Point mutations in a nanobody against a Paracoccaceae cysteine hydrolase

Target, a cysteine hydrolase from Paracoccaceae: MQVLSHRTLHLVIDMQRLFAEDHGWQVPSIAAILPNVRRLCAAHPEAAIYSRFLTPPVPEAAKGQWRSLYRAYPQVTGLERGILDLVPELQALAAHGRILDKTTYSVFPALKLPPGTDTVIFSGAETDACVLASLLGAVDKGLRVILARDAVTSSDMAAHEATLDMIARRLPCQVELAATDDILRAWA

Starting nanobody (VHH): QVQLVESGGGLVQPGGSLRLSCAASGFTFSKYSMTWVRQAPGKGPEWIATIVSGGRTKYDDSTKGRFTISRDNAKNTLYLQMTSLKPEDTALYYCAKPGGMGASLEELIRRYRGPGTQVTVSS

The site comprised target residues D22 to P28, a partly helical stretch from L69 to L79, and a polar patch including E126, D128 and S154 to D156. The nanobody met the first segment through CDR1 and CDR2 and the second through CDR2, CDR3 and framework residue W47, while CDR3 also reached the patch. Numbering is sequential along each chain and follows no antibody scheme. All structures and binding effects were computed rather than measured, and may be mistaken. Each round tested one mutation on the baseline, the best design up to that point.

Round 1 tested A103G in CDR3, where the alanine had made a backbone hydrogen bond to target Y73. Predicted binding was higher, and the mutation entered the baseline. G103 only grazed target L69 and Y73, but binder G102 took up a backbone bond to Y73 and binder M101 gained contact with target C130. Removing the methyl group may have let the loop settle more comfortably.

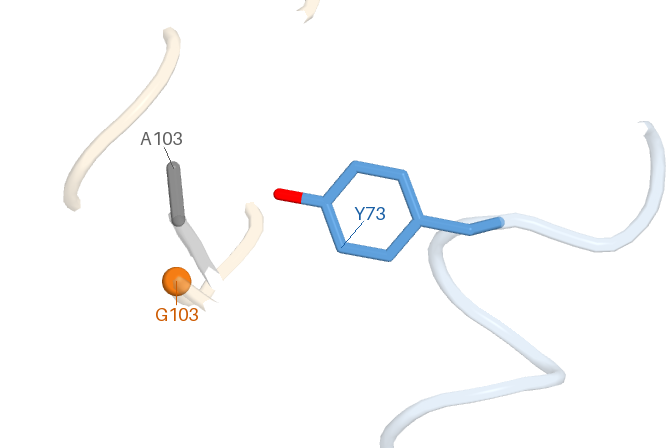
A103G beside target Y73, with the old side chain gray, the new one orange and target residues blue. The close-ups each come from a single predicted structure, whose polar contacts are dashed; some don't hold up in repeat predictions, and the text doesn't count them.

Round 2 tested G102R, at the glycine now bonded to target Y73. The variant was predicted to lose affinity and was set aside. The arginine kept that bond, formed salt bridges with target E126 and D128, and hydrogen-bonded to S154 and S155, while binder M101 lost target C130. These attractive contacts did not explain the result, although fitting arginine into this version of the loop may have carried a cost.

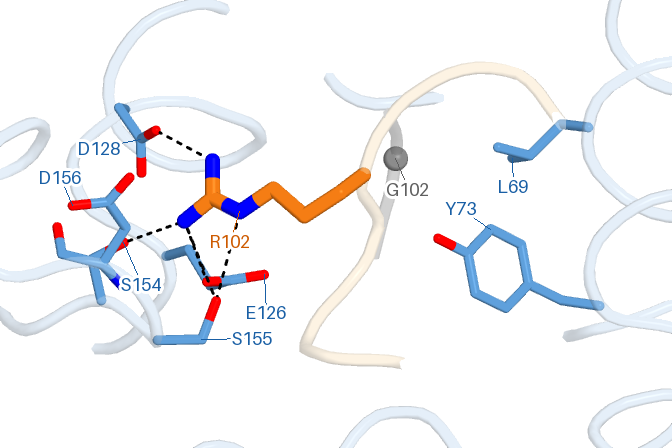
G102R with target Y73, E126, D128 and S154 to D156.

In round 3, G103W replaced the glycine lying lightly against target L69 and Y73. The prediction counted against it. The tryptophan merely brushed target A72 and Y73. Binder G100 switched its backbone bond from target S155 to Y73, and binder M101 lost target E126 and C130, suggesting that the bulky ring displaced the loop for little return.

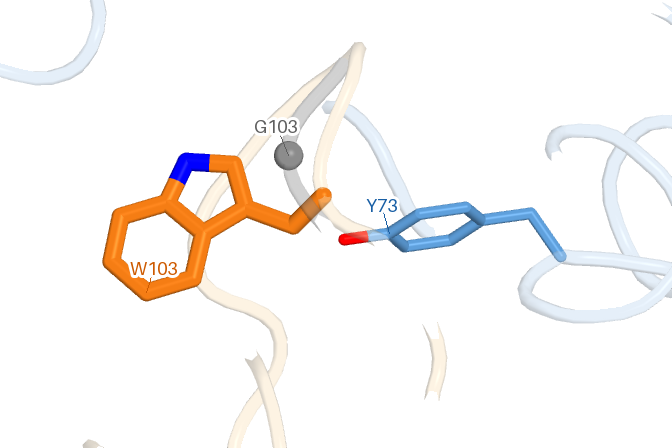
G103W with target Y73.

Round 4 introduced G54S at a CDR2 position with no lasting target contact. Modelled binding was left essentially unchanged, and the baseline kept glycine. The serine found no partner either, which probably explained the indifference.

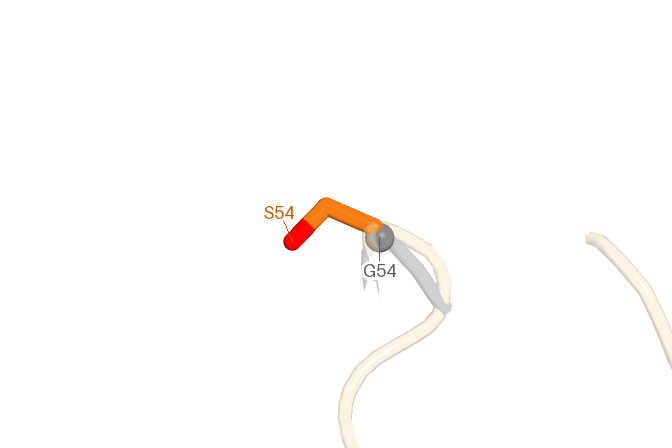
G54S, with no target residue near enough to be drawn.

Round 5 tested L105I at a CDR3 leucine that rested on target A72. The complex was expected to be less stable. Isoleucine still met A72, but binder S33 and K58 lost hydrogen bonds to the backbone of target G24 and T77, respectively. Branching closer to the main chain may have shifted how the nanobody sat.

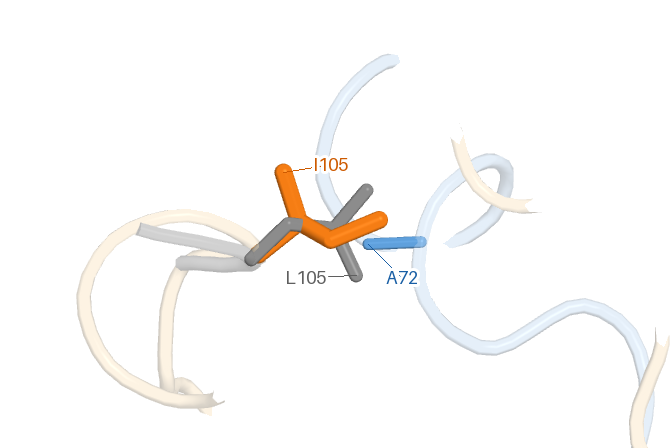
L105I with target A72.

Round 6 tested G103S, again at the glycine near target L69 and Y73. Computed binding was lower. Serine made a backbone bond to Y73 and binder M101 gained target W66, but the G100 switch and M101 losses seen with tryptophan recurred. Since alanine, serine and tryptophan all trailed glycine, this position probably benefited from glycine's small size or backbone freedom.

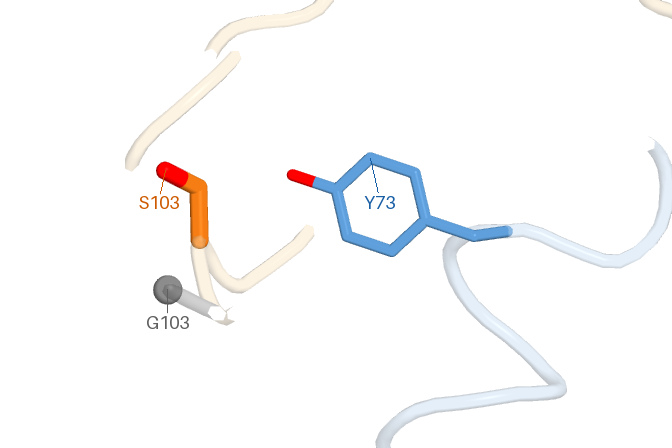
G103S with target Y73.

In round 7, S33R replaced a CDR1 serine that hydrogen-bonded to target D22 through both backbone and side chain, and also to the backbone of G24. The variant was predicted to lose a great deal of affinity. It could not be placed reliably on the target, so its contacts were unknown. Arginine was probably too long for this closely bonded spot, despite a charge complementary to D22.

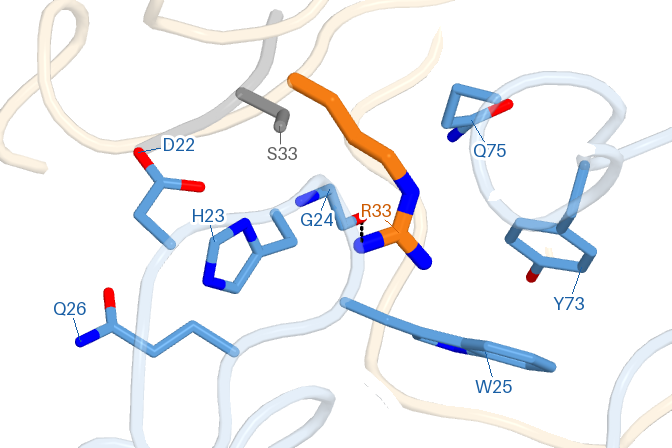
S33R with target D22 to Q26, Y73 and Q75.

Round 8 tested S53R in CDR2, where serine lay against target D22 and bonded to it through backbone and hydroxyl. This was a heavy loss for predicted binding. No dependable bound arrangement emerged. The acidic group of D22 seemed to suit a short, precisely placed donor better than a long cation.

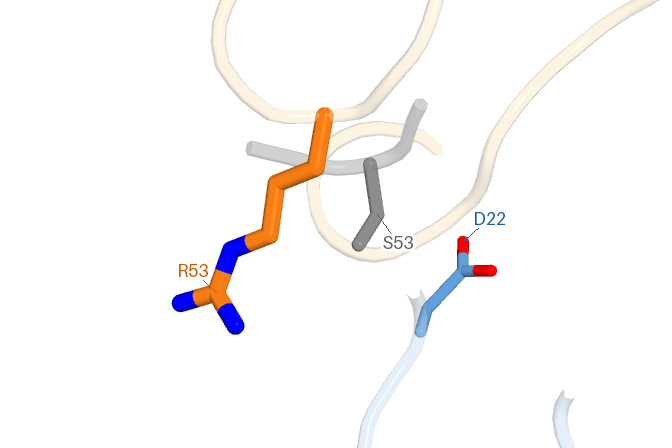
S53R with target D22.

Round 9 introduced R56N at a CDR2 arginine that hydrogen-bonded to the backbone of target Q75. Modelled binding was greatly weakened. The geometry of the complex was again uncertain, but asparagine may simply have been too short to reach that backbone.

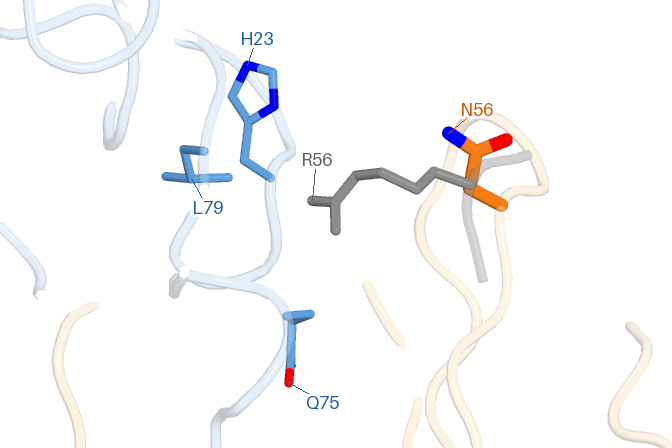
R56N with target H23, Q75 and L79.

Round 10 tested S33G, at the serine bonded to target D22 and G24. The complex was expected to be far less stable. Glycine retained only the backbone bond to D22. Together with S33R, this suggested that the position needed both a small side chain and the bonds that its hydroxyl supplied.

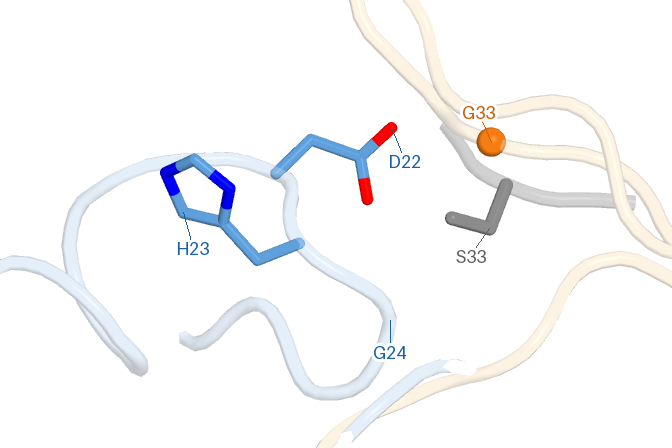
S33G with target D22, H23 and G24.

In round 11, P98Q replaced a CDR3 proline in glancing contact with target G24, Y73 and Q75. Predicted binding was much lower. Glutamine lay against Y73, while binder K58 lost its bond to the backbone of target T77. Proline restricts the main chain, so its value may have been in shaping the base of CDR3.

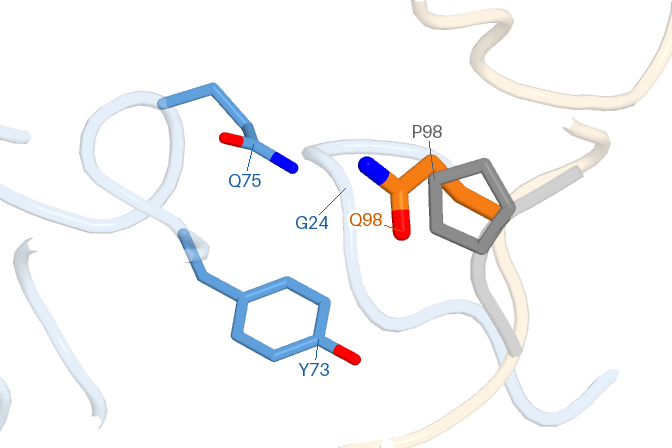
P98Q with target G24, Y73 and Q75.

Round 12 tested L105Q, at the leucine resting on target A72. The variant was computed to lose affinity sharply. Glutamine kept that contact and even added a hydrogen bond to the A72 backbone, which perhaps did not repay the cost of removing water from an amide. Taken with L105I, the result pointed to a preference for both the hydrophobicity and the shape of leucine.

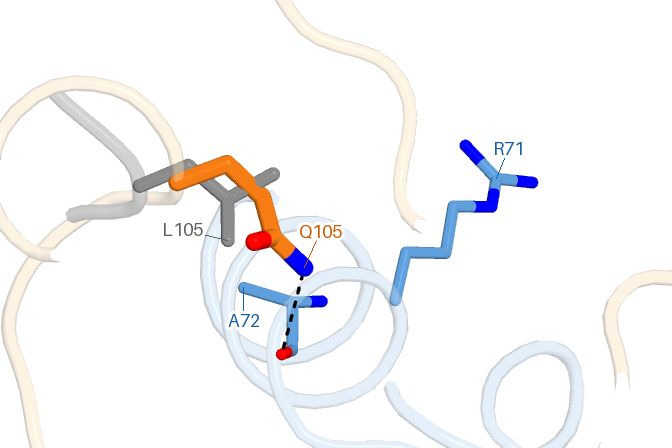
L105Q with target R71 and A72.

Round 13 tested S104M at a CDR3 serine that skimmed target Y73. It was a setback for predicted binding. Methionine made only marginal contact with target Q65, and binder K58 lost its bond to the backbone of target T77. The longer, nonpolar side chain apparently found little surface to cover.

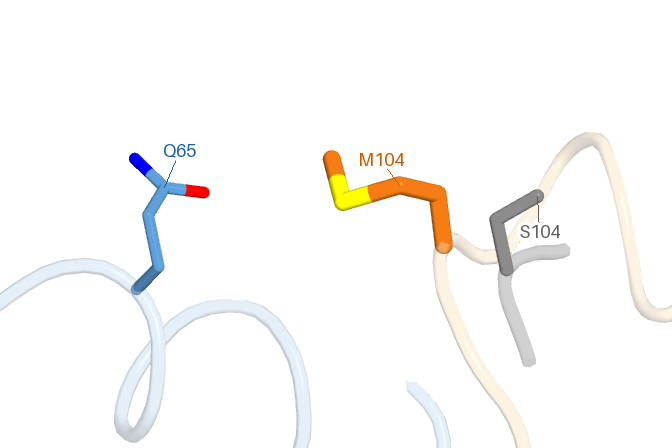
S104M with target Q65.

Round 14 introduced G99D at a CDR3 glycine loosely touching target G24, W25, Q26 and S155. Modelled binding was improved, and G99D joined A103G in the baseline. The aspartate itself only grazed W25, Q26 and S155. However, binder G100 exchanged its bond to target S155 for backbone bonds to W25 and Q26, binder V52 gained target D22, and binder M101 lost target C130. The benefit therefore seemed indirect, arising from a repositioned loop backbone.

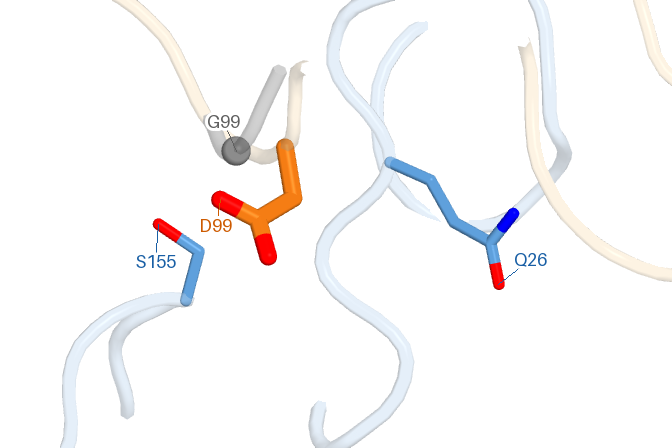
G99D with target Q26 and S155.

In round 15, T50F replaced a CDR2 threonine that sat against target Q75. The complex was expected to be much less stable. Phenylalanine contacted both G24 and Q75, but binder K31 and S33 lost their bonds to target Q26 and G24, respectively, and binder V52 came away from target H23. The ring probably acted as a wedge in an already close fit.

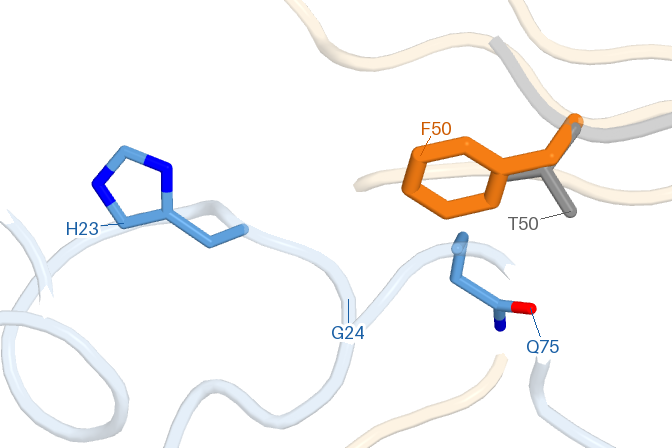
T50F with target H23, G24 and Q75.

Round 16 retested G102R on the baseline carrying G99D, where the glycine still made a backbone bond to target Y73. Predicted binding was higher, and the mutation was kept. Arginine again bonded to target Y73, S154 and S155 and formed salt bridges with E126 and D128, and now also lay against D156. Binder M101 gained target L69 and Y70, and binder R56 bonded to the backbone of target H23, although binder S33, V52 and K58 gave up contacts with target G24, D22 and T77, respectively. Only G99D distinguished this variant from that of round 2, so it had probably arranged the loop to accommodate arginine at the acidic patch.

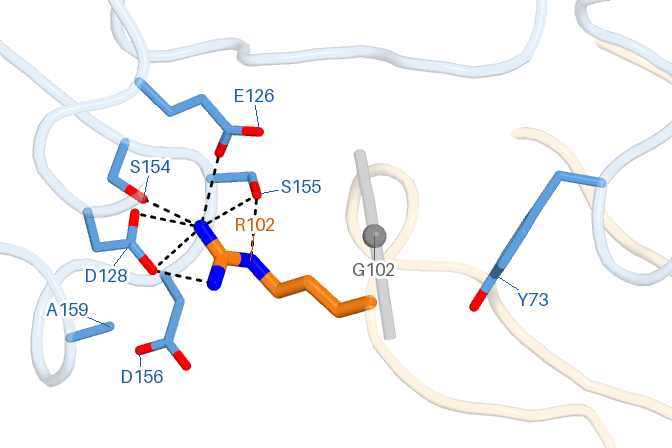
G102R with target Y73, E126, D128, S154 to D156 and A159.

The best design overall carried G99D, G102R and A103G, had a confidently modelled interface, and was predicted to bind far better than the starting nanobody: QVQLVESGGGLVQPGGSLRLSCAASGFTFSKYSMTWVRQAPGKGPEWIATIVSGGRTKYDDSTKGRFTISRDNAKNTLYLQMTSLKPEDTALYYCAKPDGMRGSLEELIRRYRGPGTQVTVSS

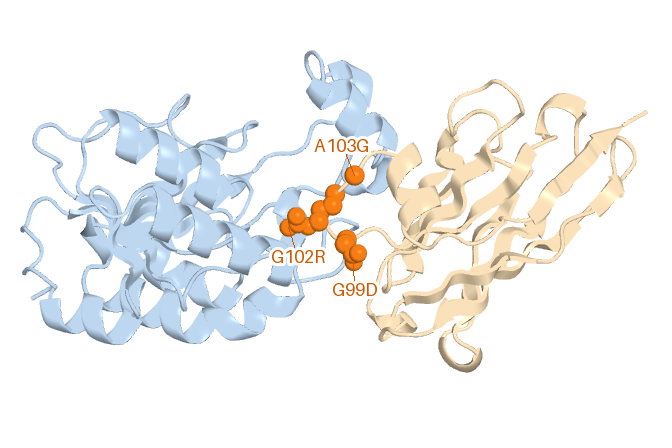
The final complex, with the target pale blue, the binder pale orange and the side chains that differ from the start as orange spheres.

Overall, the predictions favored a binder that held target D22 with small hydroxyl side chains at positions 33 and 53, reached the backbone of target H23 and Q75 with the long R56, and kept the compact T50 against Q75. Along the partly helical stretch they favored nonpolar contact, with binder L105 on target A72. Binder M101, L108 and W47 also covered this surface, though they were never varied. In CDR3 they favored proline at 98, glycine at 103, and arginine at 102 facing target E126 and D128, the last only alongside aspartate at 99. They disfavored bulky residues at binder positions 33, 50, 53 and 103, methionine at 104, glycine at 33, asparagine at 56, and a polar or β-branched residue at 105. Added hydrogen bonds or salt bridges did not by themselves raise predicted affinity, and their value appeared to depend on how the surrounding loop sat on the target.